Researcher: The target is the Ig-like V-type domain of mouse Selection and upkeep of intraepithelial T-cells protein 11, and the binder is an antibody Fv.

Target sequence: LDIQINTQIPDTEEGVLVECTAESLFPPAEMTWRDSKGNIIPPSSTFDSQDRAGLLCLKSTILLKNRTEGPITCSIYNKTTNQEKRRSII

Starting Fv: VH: EVQLQQSGAELVRAGSSVKMSCKASGYTFIVYAMNWVKQRPGQGLEWIGYILPYYDETKYNEKFKGKTTLTVDKSSSTAYMQLRSLTSEDSAVYFCARGSLYLRGNSFDYWGQGTTLTVSS VL: DIQMTQTTSSLSASLGDRVTISCRASQDIDDRLNWYQQKPDGTVSLLIYYASVLQSGVPSRFSGSGSGTDYSLTISNLEQEDIATYFCQQGLSLPYTFGGGTKLEIK

Computed backbone of the complex, before any changes:
């Protein structure tokens, strides 16, 4: 399980788009963004797909209009196994 | 615990406007979309729109554009829906409902108790 | 707009029965199908999301199934508290739309 985080500056909006991607996830799985204080950052866009084996690919993009005061964290949580994987970025 | 407390029943004259409220508690208000849903007596449910305060984003069902304005007061964790140019077809129960953050399915995981609107001629 | 159809508008069953409520979408909604319960007092709650995932706090006698355009809600071991109207809702695309509801009564 690898969490990938990519950033880009959108052509037509102020701010930075930050996309979290994770593949080959056993369902059910959730993907959540949090700021350094632990508050949820809601996604501005999402994507999900499921392959023939039932494994998920999840993507969640947030739009950061203001500089954050610390790292932001993308977390993958599986409700069945109660397991969580995380990756942070400044 | 998550709670959505809606304002009381309204009896208003046709042609006027009404503004109803939905006060949220038990969660971080600005990170969840607040949806509004209409139910006429003996009828199904109609999605009106949502407002997501974090991005200042509002989406409306095209059927309700021009009729409805969705707003929030972030400091009081309260969502508002205003209906204008009221007719008898606006008589219904109106619910606020919180959009789930689960990525798959766009469900409404908590609902207010509903506000009954009666429009008289 | 995606039309959601619940062809059975009312249904009577006995306590302890297994009941299945059907919902059909006018196009493939890729499992973005949610089920709600509206009690007689008007209270609405989410039962199942993403076609088959049980919402926290919902009894395990509720289950959801289906794919594509055809979905079902099943209530096993029917209890008195299950008297309600049940709505399906698609969450694939705006505007979100609901089925017409299925009213469940106990004989």
């Amino acid at each position: 399980l690898d969490i990938q985080i990519n950033t880009q500056i959108p052509d037509t909006e102020e701010g930075v788009l930050v996309e979290c991607t994770a593949e080959s996830l056993f369902p059910p799985a959730e993907m959540t963004w949090r700021d350094s204080k632990g508050n949820i950052i809601p996604p501005s866009s999402t994507f999900d797909s499921q392959d023939r084996a039932g494994l998920l690919c999840l993507k969640s993009t947030i739009l950061l209009k203001n500089r954050t005061e610390g790292p932001i964290t993308c977390s993958i949580y599986n409700k069945t196994t109660n397991q969580e994987k995380r990756r942070s970025i400044i | 615990e998550v709670q959505l407390q809606q304002s009381g029943a309204e009896l208003v004259r046709a042609g006027s406007s009404v503004k109803m409220s939905c006060k949220a508690s038990g969660y971080t208000f600005i990170v969840y979309a607040m949806n509004w849903v209409k139910q006429r007596p003996g009828q199904g449910l109609e999605w009106i729109g949502y407002i997501l305060p974090y991005y200042d984003e509002t989406k409306y069902n095209e059927k309700f554009k021009g009729k409805t304005t969705l707003t929030v007061d972030k400091s009081s964790s309260t969502a508002y829906m205003q209906l204008r140019s009221l007719t008898s077809e606006d008589s219904a129960v109106y619910f606020c409902a919180r959009g789930s953050l689960y990525l798959r399915g766009n469900s409404f995981d908590y609902w207010g108790q509903g506000t009954t609107l009666t429009v008289s001629s | 707009d995606i039309q959601m159809t619940q062809t059975t508008s009312s249904l009577s069953a006995s306590l302890g029965d297994r009941v299945t409520i059907s919902c059909r979408a006018s196009q493939d909604i890729d499992d973005r199908l949610n089920w709600y319960q509206q009690k007689p007092d008007g209270t609405v709650s989410l039962l199942i999301y993403y076609a088959s995932v049980l919402q926290s706090g919902v009894p395990s006698r509720f289950s959801g199934s289906g794919s594509g355009t055809d979905y079902s809600l099943t209530i096993s071991n029917l209890e008195q508290e299950d008297i309600a109207t049940y709505f399906c809702q698609q969450g694939l695309s705006l505007p979100y739309t609901f089925g017409g509801g299925t009213k469940l009564e106990i004989k």

Where is the site?

Modeller: It spans a nonpolar target loop, Ile40 to Pro43, and strands carrying Glu30, Met31, Thr46, Asp48, Leu58 and Leu63. All structures and binding effects here are computed, not measured. VH and VL are each numbered sequentially.

Researcher: Should isoleucine in place of VL Arg32 be avoided?

Modeller: Yes, predicted binding drops sharply. This CDR-L1 arginine forms a salt bridge with target Asp48, while the variant has no reliable pose. Isoleucine is short and uncharged, so it probably leaves that carboxylate without its partner.

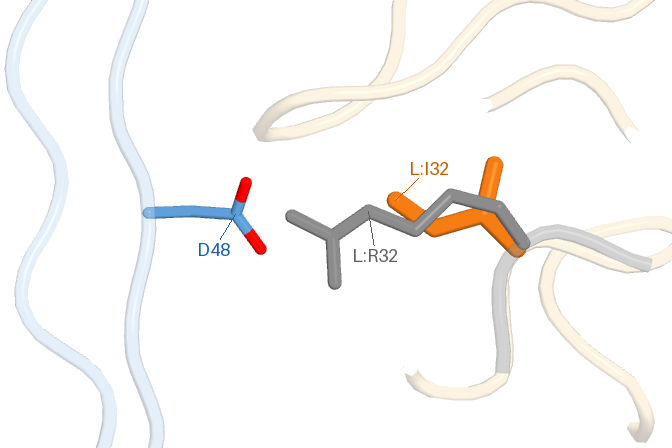
Isoleucine (new, orange) in place of VL Arg32 (old, gray), overlaid on the earlier pose near target Asp48 (blue). Each close-up shows one of several predicted models, with close polar atoms joined by dashes; the text goes by what most predictions agree on, which may be fewer bonds.

Researcher: Is leucine in place of VH Tyr54 predicted to strengthen or weaken binding?

Modeller: To weaken it greatly. The CDR-H2 tyrosine rests on target Ile41 and Pro42, and with leucine the complex becomes uncertain. Aromatic rings stack well on proline, which a branched side chain may not reproduce.

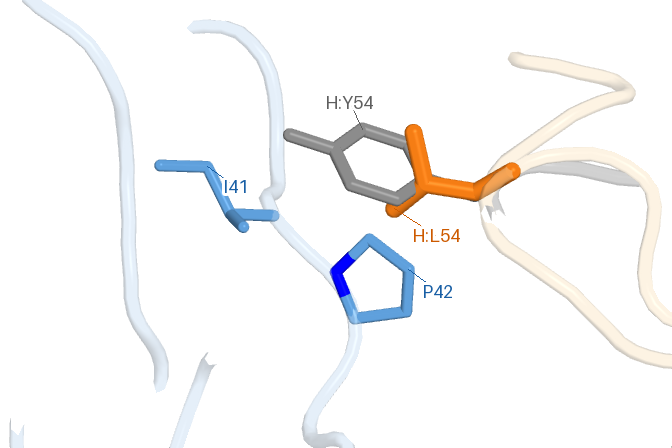
Leucine in place of VH Tyr54, overlaid on the earlier pose by target Ile41 and Pro42.

Researcher: Is binding gained or reduced with isoleucine in place of VH Tyr32?

Modeller: Much reduced, in the prediction. This CDR-H1 tyrosine only grazes target Ile40, yet the variant has no dependable placement. So light a contact doesn't explain the loss; perhaps the ring supports the antibody's own loops.

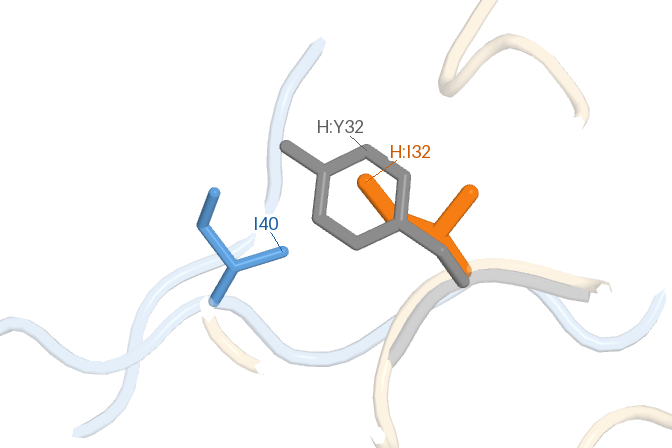
Isoleucine in place of VH Tyr32, with target Ile40.

Researcher: Should we avoid arginine in place of VH Tyr55 together with glutamine in place of VL Tyr49?

Modeller: Yes, modelled binding falls steeply. Tyr55, in CDR-H2, hydrogen-bonds to the backbone of target Pro42 and Leu63 and lies against both, along with Pro43 and Ser44. Framework Tyr49 hydrogen-bonds to target Lys79. No trustworthy pose remains, and the loss can't be assigned to either change alone.

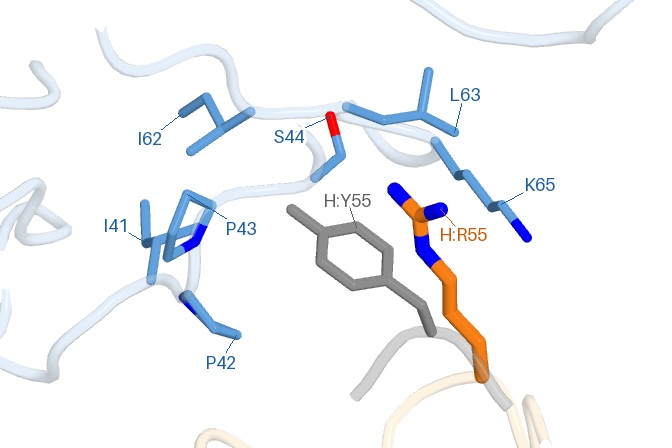
Arginine in place of VH Tyr55, overlaid on the earlier pose near target Pro42, Pro43, Ser44 and Leu63.

Researcher: Would methionine in place of VH Tyr54 strengthen or weaken binding?

Modeller: It is predicted to weaken it severely. Tyrosine's packing on target Ile41 and Pro42 gives way to an unresolved interface. Methionine is flexible and nonpolar, so hydrophobicity alone seems insufficient here.

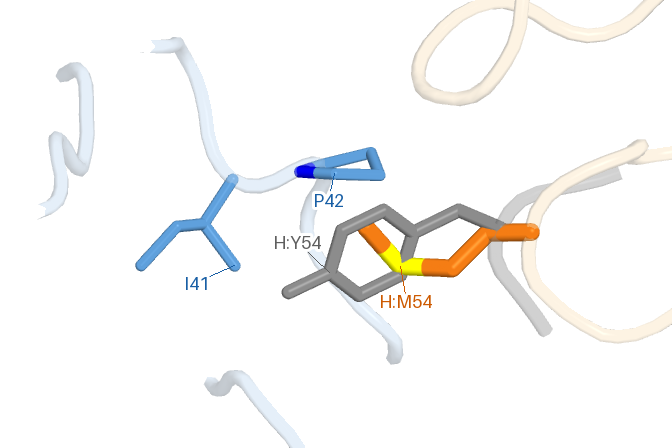
Methionine in place of VH Tyr54, overlaid on the earlier pose by target Ile41 and Pro42.

Researcher: Is binding gained or reduced with serine in place of VL Tyr49?

Modeller: Reduced, by the prediction, though less drastically. The hydrogen bond to target Lys79 goes, and serine makes no lasting contact. It keeps a hydroxyl but probably lacks the reach.

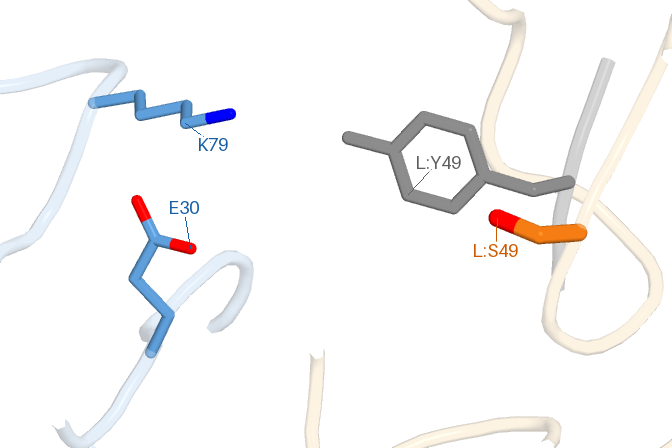
Serine in place of VL Tyr49, with target Glu30 and Lys79.

Researcher: Should tyrosine in place of VH Val31 be avoided?

Modeller: Not necessarily; predicted binding is about the same. This CDR-H1 valine touches target Ile40 and Pro42, while tyrosine touches Asn39 and Pro42, and the pose shifts. VH Leu52 gains packing on target Pro42, and VH Tyr54 gains hydrogen bonds with target Leu63 and Lys65. However, VH Tyr54, Tyr55 and Leu101 lose their packing on target Ile41, Leu63 and Ile40, respectively. The trade seems even, and the starting design remains the reference.

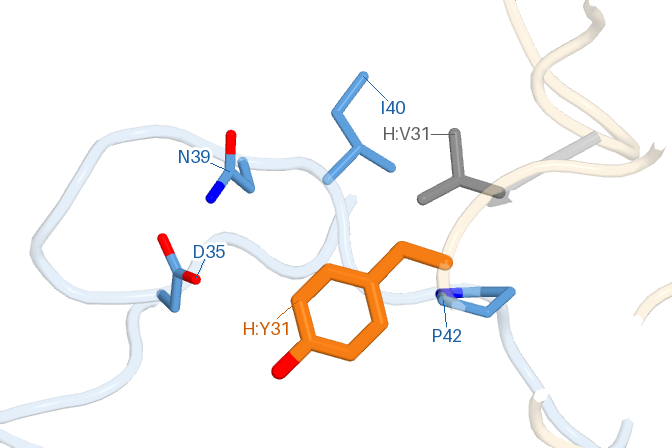
Tyrosine in place of VH Val31, with target Asn39, Ile40 and Pro42.

Researcher: Is tyrosine in place of VH Arg104 expected to strengthen or weaken binding?

Modeller: To weaken it considerably. This CDR-H3 arginine lies against target Asp48, and the variant finds no convincing pose. A long, flexible, positive side chain probably suits that acidic spot better than a rigid, neutral ring.

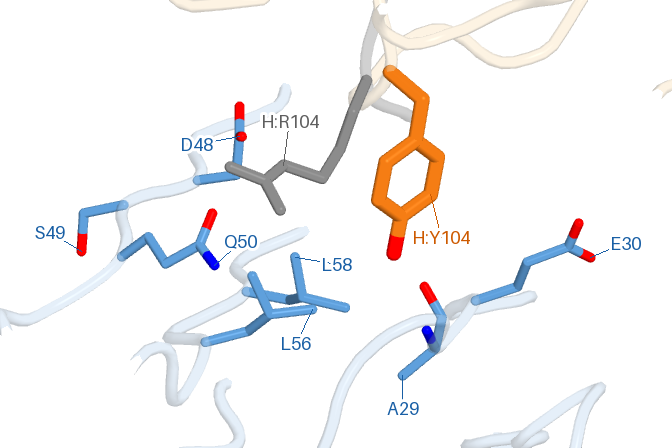
Tyrosine in place of VH Arg104, overlaid on the earlier pose near target Asp48, Leu56 and Leu58.

Researcher: Is binding gained or reduced with asparagine in place of VH Tyr54?

Modeller: Greatly reduced, as modelled. A small polar amide offers little to cover target Ile41 and Pro42, and the placement is unreliable. With leucine and methionine also losing, the broad ring looks like what matters.

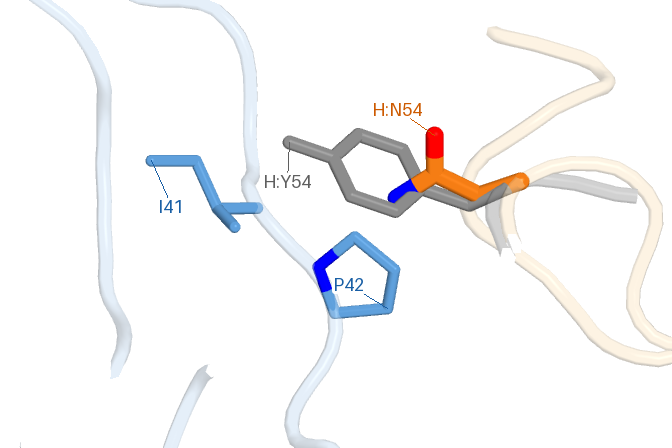
Asparagine in place of VH Tyr54, overlaid on the earlier pose by target Ile41 and Pro42.

Researcher: Should glutamate in place of VH Tyr55 be avoided?

Modeller: Yes, expected binding drops a long way, and no clear pose emerges. Glutamate lacks the ring that covers target Pro42, Pro43, Ser44 and Leu63. Its carboxylate also can't donate a hydrogen bond to a backbone carbonyl, as tyrosine's hydroxyl can. Either could contribute.

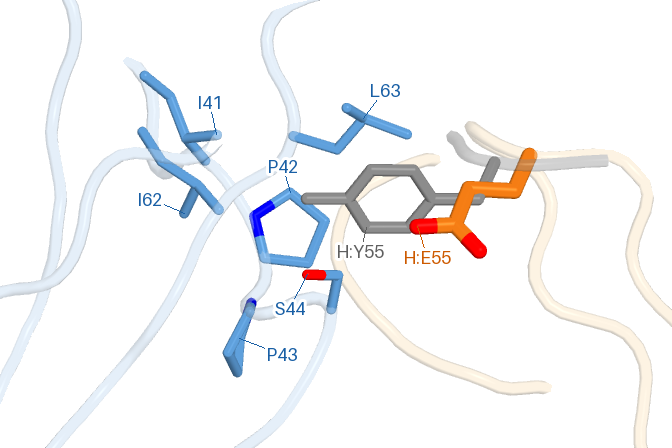
Glutamate in place of VH Tyr55, overlaid on the earlier pose near target Pro42, Pro43, Ser44 and Leu63.

Researcher: Does glycine in place of VH Arg104 strengthen or weaken binding?

Modeller: It is predicted to weaken it heavily. The side chain that meets target Asp48 is gone, and the interface can't be placed with confidence. Like tyrosine, glycine removes the positive charge, and it may also loosen the loop.

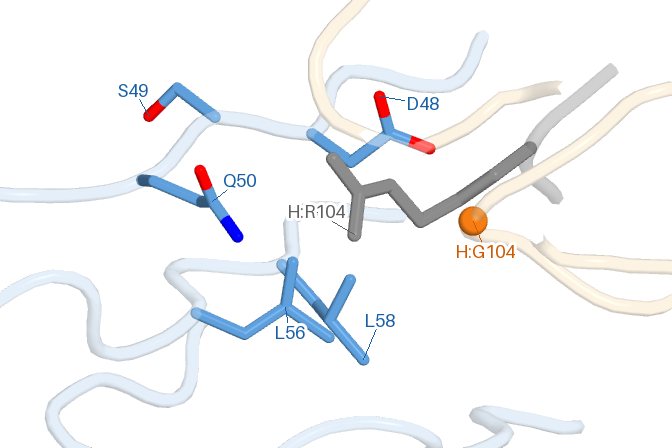
Glycine in place of VH Arg104, with target Asp48, Leu56 and Leu58.

Researcher: Is binding gained or reduced with threonine in place of VL Gly91?

Modeller: Gained, according to the prediction, so this becomes the reference. Neither residue holds a contact with the target from this CDR-L3 position. However, VH Arg104 now lies against target Leu56 and Leu58, so threonine may help by positioning neighbouring loops. VL Asp30 also comes near target Asp48, a potentially unfavorable pairing of like charges.

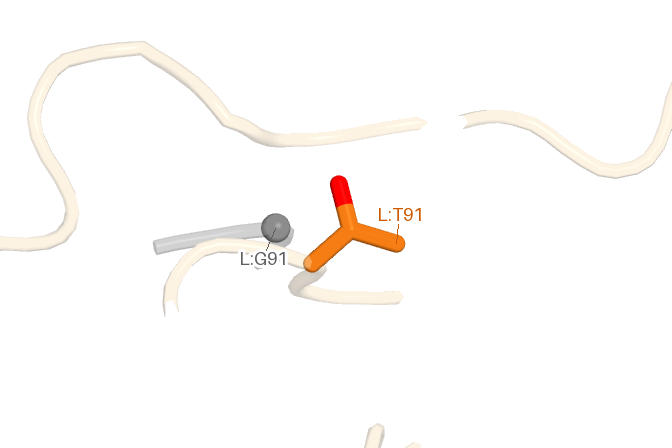
Threonine in place of VL Gly91, with no target residue near enough to draw.

Researcher: Should isoleucine in place of VH Tyr102 be avoided?

Modeller: Yes, predicted binding falls far below the reference. There, this CDR-H3 tyrosine only brushes target Glu30, yet the variant has no settled pose. That contact hardly accounts for it; the ring may help shape the loop.

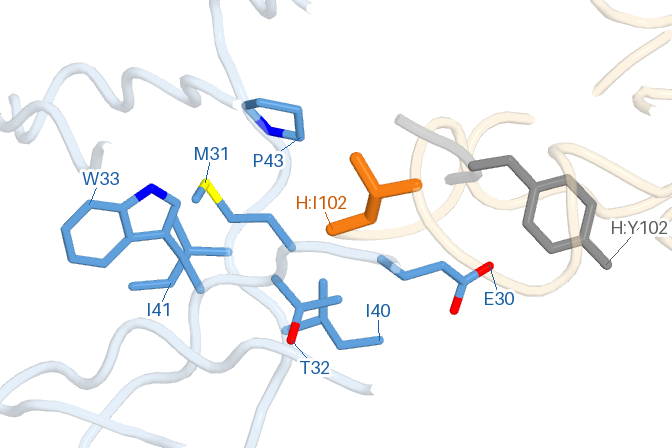
Isoleucine in place of VH Tyr102, with target residues including Glu30, Met31 and Ile40.

Researcher: Is isoleucine in place of VH Leu103 predicted to strengthen or weaken binding?

Modeller: To strengthen it, and this becomes the reference, with VL Thr91 retained. Both CDR-H3 residues hydrogen-bond through their backbone to target Glu30 and nestle against Met31 and Thr46. Isoleucine also reaches target Asp48, and VL Asp30 no longer sits near that acid. Branching closer to the backbone may improve the fit while keeping the side chain nonpolar.

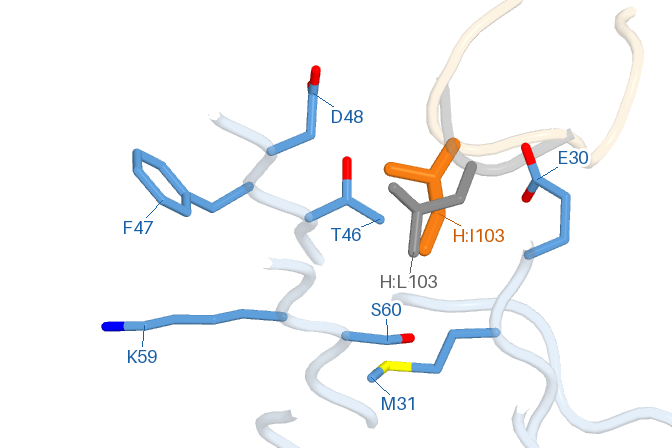
Isoleucine in place of VH Leu103, with target residues including Glu30, Met31, Thr46 and Asp48.

Researcher: Is binding gained or reduced with aspartate in place of VH Thr28 plus glycine in place of VL Asp30?

Modeller: The prediction is a gain, and both are kept. Neither position, in CDR-H1 and CDR-L1 respectively, touches the target consistently before or after, though VH Val31 regains its packing on target Ile40. Removing an acid that can approach target Asp48 might help, but the contacts explain little, and neither change can be credited alone.

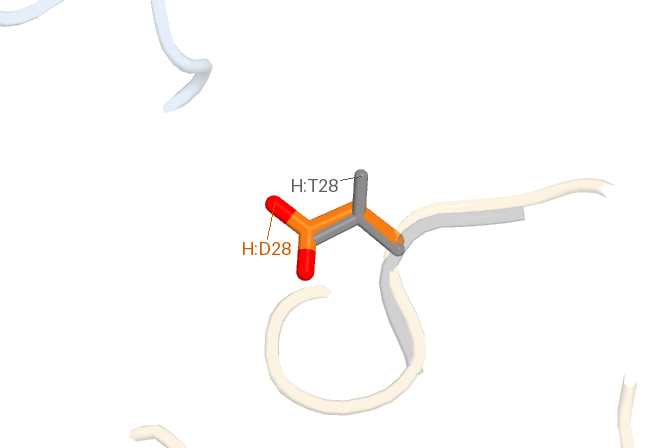
Aspartate in place of VH Thr28, with no target residue near enough to draw.

Researcher: Which design is best overall?

Modeller: That last one, carrying VH Asp28 and Ile103 with VL Gly30 and Thr91. It has a confidently modelled interface and far better predicted binding than the start.

Final Fv: VH: EVQLQQSGAELVRAGSSVKMSCKASGYDFIVYAMNWVKQRPGQGLEWIGYILPYYDETKYNEKFKGKTTLTVDKSSSTAYMQLRSLTSEDSAVYFCARGSLYIRGNSFDYWGQGTTLTVSS VL: DIQMTQTTSSLSASLGDRVTISCRASQDIGDRLNWYQQKPDGTVSLLIYYASVLQSGVPSRFSGSGSGTDYSLTISNLEQEDIATYFCQQTLSLPYTFGGGTKLEIK

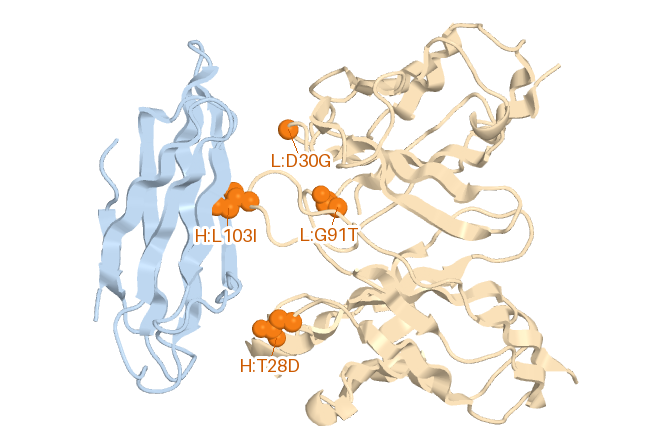
The whole final complex, with the target pale blue, the binder pale orange and side chains that differ from the start as orange spheres.

Researcher: What does this target want from a binder?

Modeller: The predictions favor aromatic and nonpolar cover for its Ile40 to Pro43 loop: VH Tyr54 and Tyr55, the latter also bonding to target backbone, flanked by VH Val31 and Leu101. Between target Met31 and Thr46, they prefer isoleucine at VH 103.

Around target Asp48, they favor long, positive side chains. VL Arg32 makes the salt bridge, and VH Arg104 lies against the acid as well as target Leu56 and Leu58. VL Tyr50 adds a hydrogen bond to Asp48 in the final model, and VL Thr91 seems to help indirectly.

They argue against replacing either arginine with a neutral residue, removing either CDR-H2 ring, or shortening VL Tyr49, although its bond to target Lys79 isn't seen in the final model. They also favor keeping VH Tyr32 and Tyr102, where isoleucine is costly despite how lightly those rings touch the target.